The target is glutaredoxin, a small protein of the thioredoxin fold family, and the binder is a nanobody.

Target sequence: MSQSVQEKIDSLVKNNKVLIFMKGTPQFPQCGFSAASVQILSSLGYPFEAVNVLEDFEIRQGVKEYANWPTIPQVYVDGEFIGGCDILIEMHNRGELKPLVEQAFAGEAVK

Starting binder: EVQLLESGGGEVQPGGSLRLSCAASGFTFSKAEMSWYRQAPGKQREWVSTIFSSGATFYAESVKGRFTISRDNAKNTLYLQMSSLRAEDTAVYYCATELEYYGGYSSEDFTYWGQGTLVTVKP

Predicted complex (target, then binder):
Amino acid sequence: MSQSVQEKIDSLVKNNKVLIFMKGTPQFPQCGFSAASVQILSSLGYPFEAVNVLEDFEIRQGVKEYANWPTIPQVYVDGEFIGGCDILIEMHNRGELKPLVEQAFAGEAVK
Amino acid sequence: EVQLLESGGGEVQPGGSLRLSCAASGFTFSKAEMSWYRQAPGKQREWVSTIFSSGATFYAESVKGRFTISRDNAKNTLYLQMSSLRAEDTAVYYCATELEYYGGYSSEDFTYWGQGTLVTVKP
């Protein structure tokens, strides 16, 4: 894969507190995994950025290499890959996801 | 080959109920996520609900509390119980699954769709 695609993905990941690579958009998700993930993220009450991989095939394939994770969606918090849909659901059900996201925005106050 | 066959659509009065079914074959149903989508004439297809192999369920805000998704893994069948139906629920309803957790080399999206079943909520 092109190094420029990996650099673009890294920039997106590093420049957003909460980021999801998904199929579709939060308003019009195009797969059930993406839909469930966005619904969970929306429920936390913090902003998140979404990248629709259906609009950019190089990003769609590149993120699989970037995270060494074969599926979409992929969720990143504070520059760190935290998982796909199944992991997101598990963390949310255990009460672990909201504190992680809160911490990412608390770190923003240090700037 | 993957096949998804929806049934149970029809005409119903406002406030009424319908149960949609989707018979699935050609894949390991019990391990797949299953979804319902709908498309009203002239509108973009929209996600309605998803049930995962774990049994976890998710709903679009517009249908939450009125629709219930369920599955019967022994019958390879997905269901959508719709109640308190409204005019805005009028649409073709589609059963769908995505089978793309292979090693990530494929350039093709493996989302499979049924042919749809029409639900009409009469005024």
């Amino acid at each position: 894969m092109s190094q420029s695609v990996q650099e673009k993905i890294d920039s997106l990941v590093k420049n957003n507190k909460v980021l999801i690579f998904m199929k579709g958009t939060p308003q019009f998700p195009q797969c059930g995994f993406s839909a469930a993930s966005v619904q969970i993220l929306s429920s936390l009450g913090y902003p998140f950025e979404a990248v629709n991989v259906l609009e950019d095939f190089e990003i769609r394939q590149g993120v699989k290499e970037y995270a060494n994770w074969p599926t979409i969606p992929q969720v990143y918090v504070d520059g760190e890959f935290i998982g796909g849909c199944d992991i997101l659901i598990e963390m949310h059900n255990r009460g672990e996801l909201k504190p992680l996201v809160e911490q990412a925005f608390a770190g923003e106050a240090v700037k | 080959e993957v096949q998804l066959l929806e049934s149970g659509g029809g005409e119903v009065q406002p406030g009424g109920s319908l149960r949609l079914s989707c018979a699935a074959s050609g894949f390991t149903f019990s391990k797949a996520e299953m979804s319902w989508y709908r498309q009203a004439p002239g509108k973009q297809r929209e996600w309605v609900s998803t049930i995962f192999s774990s049994g976890a369920t998710f709903y679009a805000e517009s249908v939450k509390g009125r629709f219930t998704i369920s599955r019967d893994n022994a019958k390879n069948t997905l269901y959508l119980q719709m109640s308190s139906l409204r005019a805005e629920d009028t649409a073709v309803y589609y059963c769908a699954t995505e089978l793309e957790y292979y090693g990530g080399y494929s350039s093709e999206d493996f989302t499979y769709w049924g042919q749809g079943t029409l639900v009409t909520v009469k005024p």

The site spans the target's loop from F28 to C31, the helix from G32 to I40, and neighbours including K23 and I89. Numbering runs sequentially along each chain, without an antibody scheme. Every structure and binding verdict here comes from computation, not measurement. Each step mutates the reference, meaning the best binder so far.

Q: Does S to Y at position 35 loosen the binder's hold?

A: Yes, the predicted hold is far weaker. Binder S35, in CDR1, only grazes target G32, and the tyrosine variant cannot be placed reliably. There is probably too little room for a ring. The reference stays.

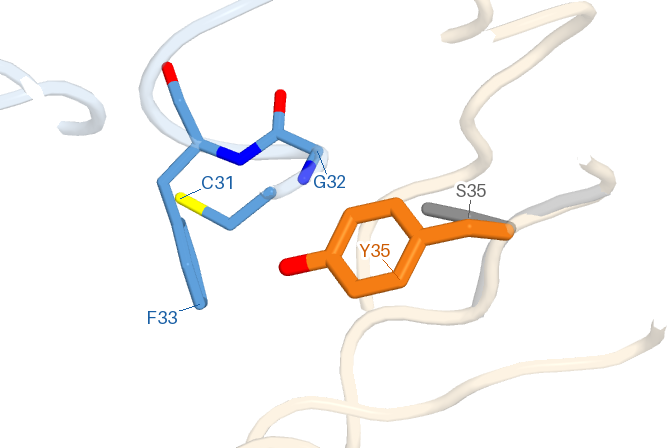
S to Y at position 35, overlaid on the reference pose, with the old side chain gray, the new one orange and target C31, G32 and F33 blue. Dashes in these pictures mark polar contacts in a single prediction; the text goes by what most predictions agree on, which may be fewer bonds.

Q: Is binding lower or higher after E to R at position 100?

A: Much higher, by prediction. In CDR3, glutamate hardly reaches target T71, whereas arginine lies against target F33 and T71 and hydrogen-bonds to the I72 backbone. Its reach and hydrogen-bond donors seem to outweigh sitting near the target's positive K23. This variant becomes the reference.

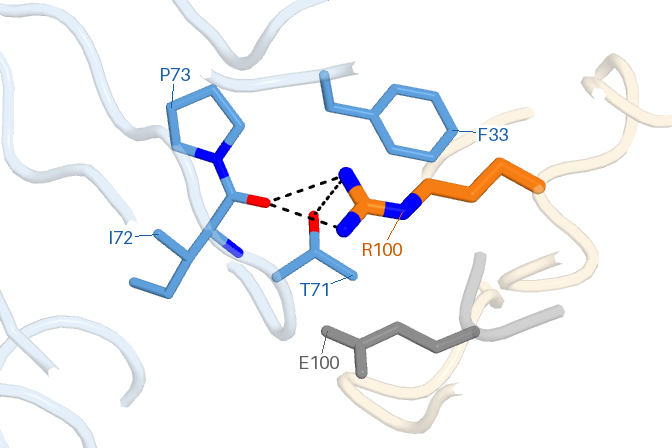
E to R at position 100, with the old binder laid onto the new pose, beside target F33, T71, I72 and P73.

Q: Can I order F to N at position 58 with R to K at position 100 without losing binding?

A: No, predicted binding drops sharply. In the reference, binder F58 in CDR2 rests on target A36, and binder R100 engages target F33, T71 and I72. The variant has no dependable pose, and neither mutation can be singled out. Both are dropped.

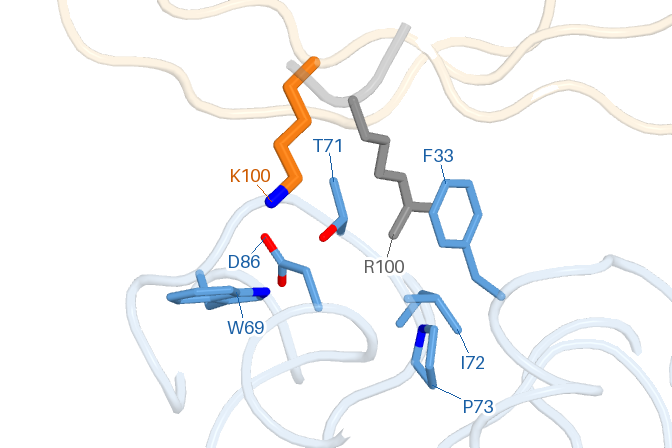
R to K at position 100, overlaid on the reference pose, near target F33, T71, I72 and D86.

Q: Does G to H at position 104 weaken the hold?

A: No, the modelled hold is about the same. Neither residue makes lasting contact from this CDR3 position. Binder Y105 gains contact with target P70, while binder Y37 loses contacts with target C31 and G32. The reference keeps glycine.

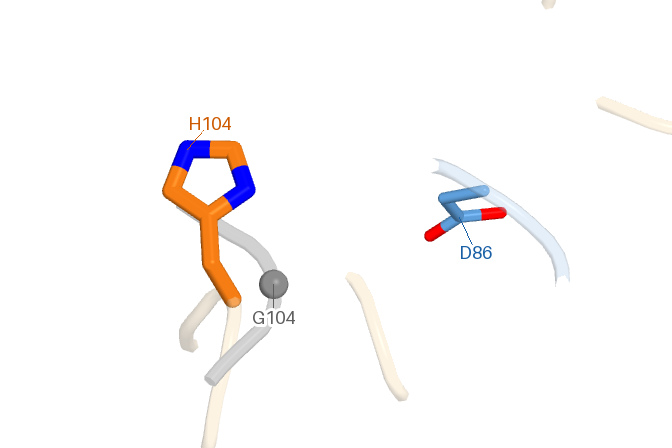
G to H at position 104, with target D86.

Q: Is binding lower or higher after E to Q at position 98 and G to R at position 104?

A: Neither; the prediction is essentially unchanged. Binder E98's salt bridge to target K23 becomes a hydrogen bond, contact with target F33 persists, and position 104 still has no steady partner. New salt bridges from binder E108 to target R60 and K64 may compensate. Neither mutation is kept.

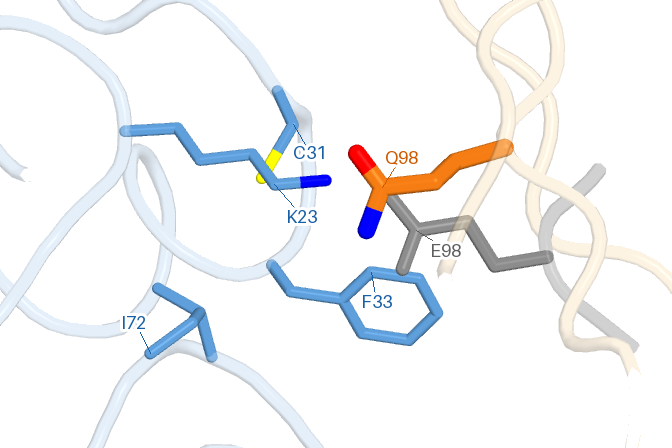
E to Q at position 98, with target K23, C31, F33 and I72.

Q: Can I order T to L at position 50 with F to N at position 58 and keep binding?

A: No, binding is expected to fall steeply. Binder T50 and F58 sit against target G32 and A36 respectively, but their replacements only skim the helix. Binder F52 also loses target A36, suggesting a poorer fit across CDR2. The reference stands.

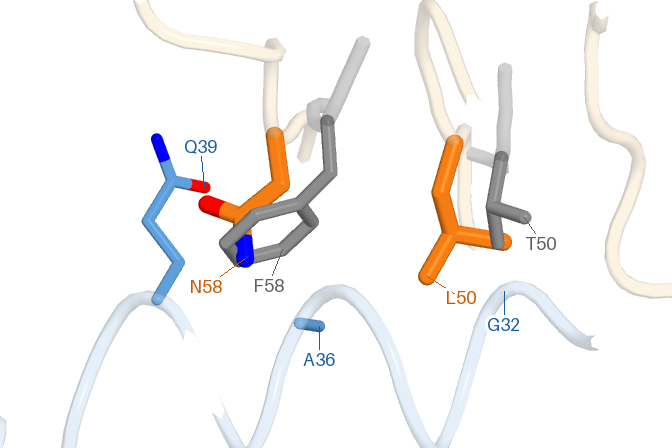
T to L at position 50 and F to N at position 58, with target G32, A36 and Q39.

Q: Does T to I at position 50 reduce the hold?

A: Yes, the computed hold is reduced. Isoleucine keeps threonine's contact with target G32 and adds F33. Among other shifts, binder E98 loses its salt bridge to target K23, and binder R100 trades its bond to target I72 for a salt bridge with D86. A larger, nonpolar residue may fit less comfortably here. Threonine stays.

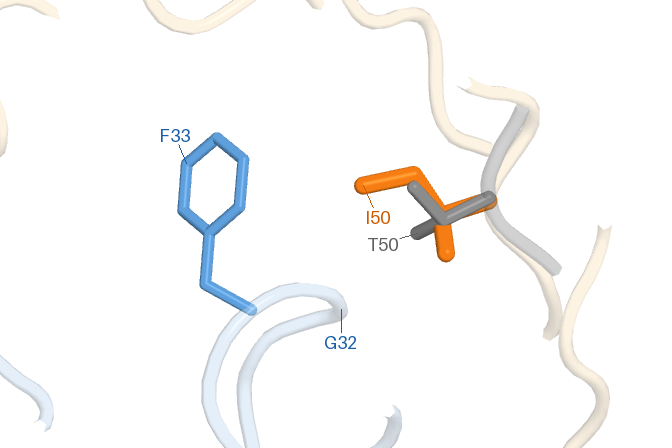
T to I at position 50, with target G32 and F33.

Q: Is binding lower or higher after E to T at position 33?

A: Neither; predicted binding is similar. Both CDR1 residues lean on target F33, so that contact apparently needs no charge. The binder loses bonds to target K23 and I72 but gains salt bridges to R60, K64 and D86, perhaps an even exchange. The reference is unchanged.

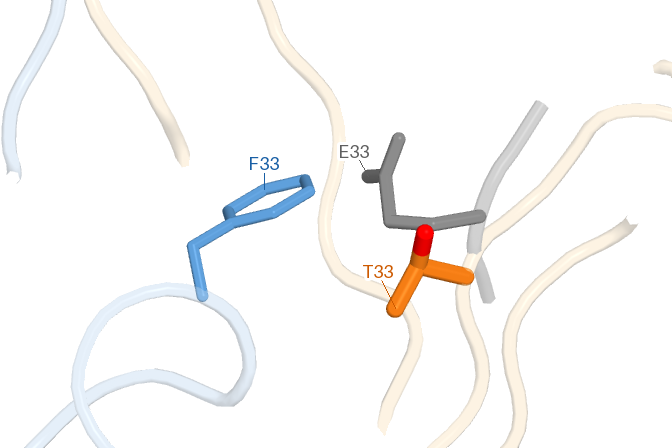
E to T at binder position 33, with target F33.

Q: Can I order A to E at position 56 with Y to T at position 59 without sacrificing binding?

A: Yes, binding is predicted to improve. In CDR2, alanine has no steady partner, while the longer, polar glutamate hydrogen-bonds to target N93. Position 59 bonds to target Q39 through its backbone with either side chain. The new bond is a plausible cause, but neither mutation is tested alone. Both enter the reference.

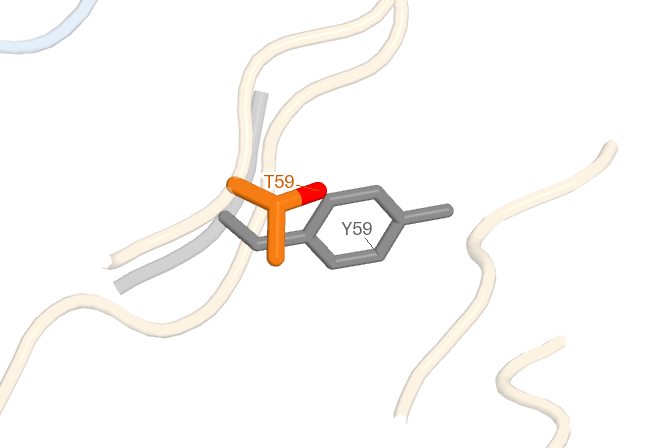
Y to T at position 59, with no target residue near enough to draw.

Q: Does S to Y at position 106 loosen the hold?

A: No, the predicted hold is much the same. Tyrosine reaches target T71 from CDR3, where serine has no stable contact. Binder Y37, however, loses hydrogen bonds to the backbone of target Q30 and C31, possibly cancelling any benefit. Serine stays.

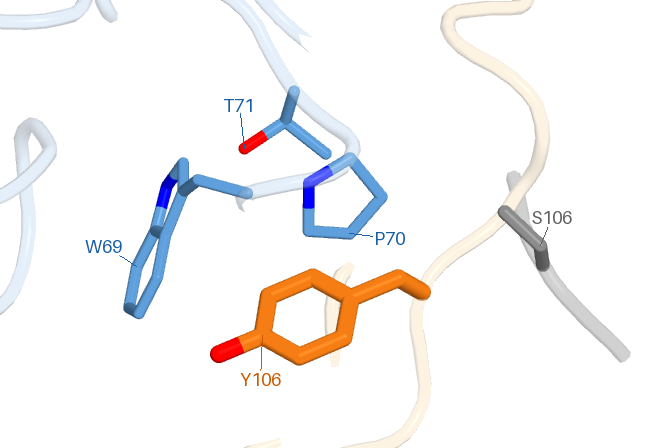
S to Y at position 106, with the old binder laid onto the new pose, beside target W69, P70 and T71.

Q: Is binding lower or higher after D to Q at position 109?

A: Higher, in the model. Aspartate forms salt bridges with target R60 and K64; glutamine instead lies against T71 and hydrogen-bonds to the I72 backbone, a bond that binder R100 gives up. Binder S107 gains hydrogen bonds to target K64 and P70, and binder E33 gains one to target G32. The neutral amide, able to donate hydrogen bonds, appears to seat CDR3 better. This becomes the reference.

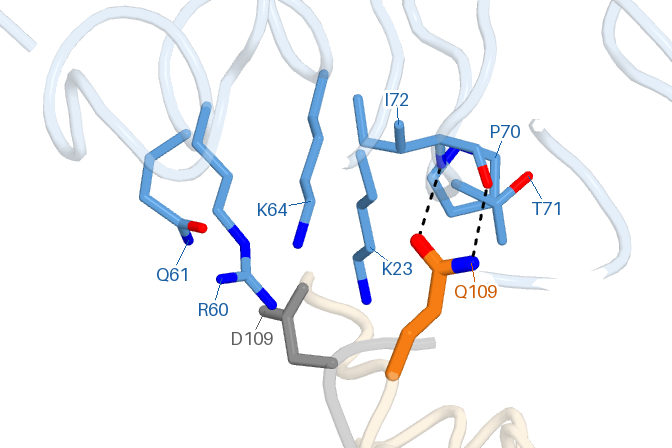
D to Q at position 109, with target R60, K64, P70, T71 and I72.

Q: Can I order S to G at position 35 without worrying about binding?

A: Yes, binding is expected to hold steady. Glycine gives up serine's faint touch on target G32, which seems to contribute little. Beside the tyrosine result, this suggests that being small matters most here. The reference keeps serine.

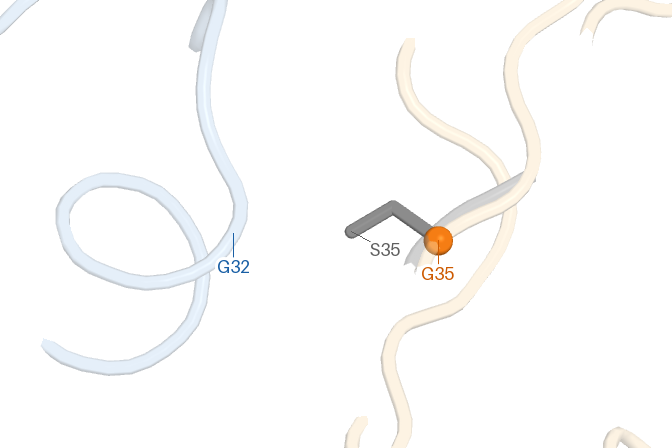
S to G at position 35, with target G32.

Q: Do E to R at position 56 and E to Y at position 98 weaken the hold?

A: Yes, the predicted hold is greatly reduced. Yet position 56 still bonds to target N93, and position 98 still touches target K23, C31 and F33, with a hydrogen bond replacing the K23 salt bridge. The Q98 variant tolerates that same exchange, so the contacts do not explain the loss. Both mutations are dropped.

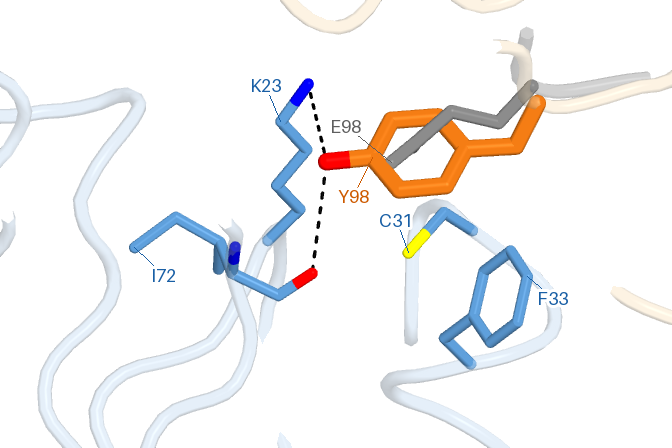
E to Y at position 98, with target K23, C31, F33 and I72.

Q: Is binding lower or higher after F to K at position 58 and Y to F at position 102?

A: Far lower, as computed. In the reference, binder F58 covers target A36, I40 and I89, and binder Y102 meets target P70 and T71. No trustworthy pose emerges for the variant. A charge on the nonpolar patch may be costly, though the two mutations are not separated. Neither is kept.

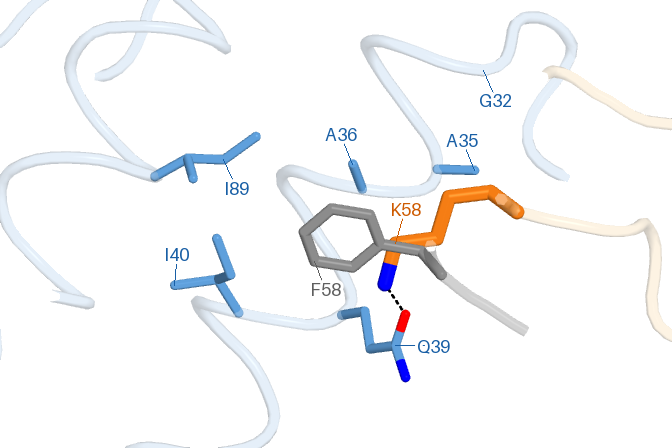
F to K at position 58, with target A36, Q39, I40 and I89.

Q: Can I order S to D at position 107 and keep binding?

A: Yes, predicted binding stays about level. Aspartate remains against target P70 but loses serine's hydrogen bonds to K64 and P70, which suggests those bonds are dispensable. The reference keeps serine.

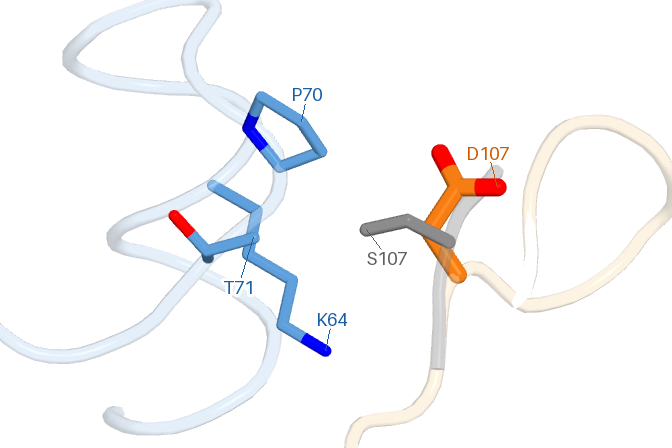
S to D at position 107, with target K64, P70 and T71.

Q: Does Y to S at position 102 reduce the hold?

A: No, the modelled hold is essentially unaffected. Serine loses the ring's contacts with target P70 and T71, while the backbone of binder Q109 gains hydrogen bonds to target K23 and R60. CDR3 may adjust enough to compensate. The reference stays.

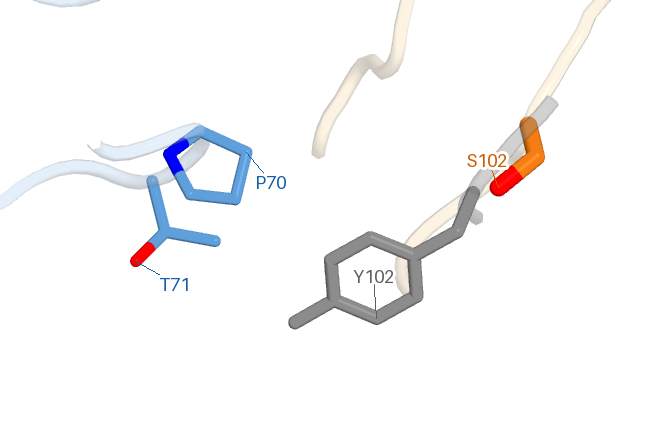
Y to S at position 102, with target P70 and T71.

Q: Is binding lower or higher after F to W at position 52?

A: Much lower, by prediction. Both CDR2 rings touch target F33, A36, C85 and I89. With tryptophan, however, binder E33 loses its bond to target G32 and approaches the similarly negative target D86, and binder S107 loses its hydrogen bonds. The bigger ring probably pushes the interface out of alignment. Phenylalanine stays.

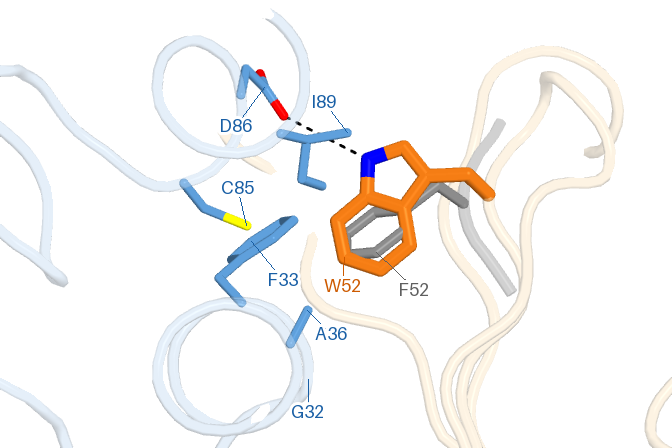
F to W at position 52, with target F33, A36, C85, D86 and I89.

Q: Can I order R to E at position 100 without losing binding?

A: Yes, binding is expected to stay about the same. Arginine touches target F33 and T71 and forms a salt bridge with D86, while glutamate has no lasting contact. Although this reverses the large gain in step 2, binder Q109 now engages target T71 and I72, which may make arginine less necessary. The reference keeps arginine.

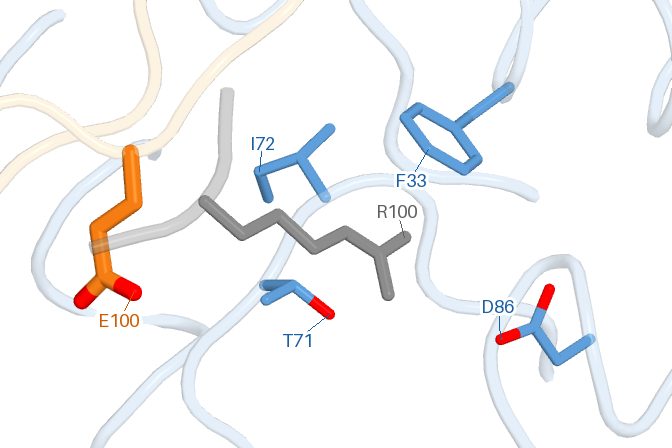
R to E at position 100, with target F33, T71, I72 and D86.

The best design overall is the reference from step 11, predicted to bind far better than the start. It carries A to E at position 56, Y to T at position 59, E to R at position 100 and D to Q at position 109.

Final binder: EVQLLESGGGEVQPGGSLRLSCAASGFTFSKAEMSWYRQAPGKQREWVSTIFSSGETFTAESVKGRFTISRDNAKNTLYLQMSSLRAEDTAVYYCATELRYYGGYSSEQFTYWGQGTLVTVKP

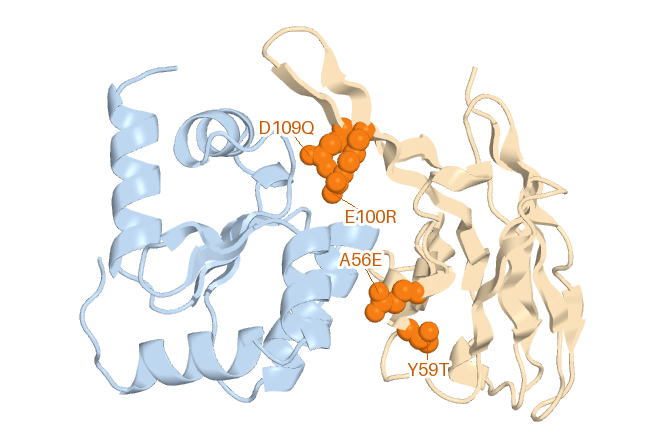
The final complex, with the target pale blue, the binder pale orange and side chains that differ from the start as orange spheres.

For this target, the predictions favor phenylalanines at binder positions 52 and 58, covering the nonpolar surface of target F33, A36, I40, C85 and I89. Near target G32 they favor small residues: serine or glycine at binder position 35 and threonine at 50. Binder framework residues Y37, Q44 and W47 line the loop from target F28 to C31, though no step tests them.

Around that core, the predictions favor a hydrogen-bond donor that reaches target T71 and I72, such as binder Q109 or, in its absence, R100. They also favor binder E56, facing target N93, together with T59, and accept glutamate or apparently glutamine at 98, facing target K23. Binder positions 33, 102, 104, 106 and 107 tolerate the single mutations tried. The changes to avoid are extra bulk at 35, 50 or 52 and, on the weaker evidence of paired mutations, a polar or charged residue at 58 or arginine at 56 combined with tyrosine at 98.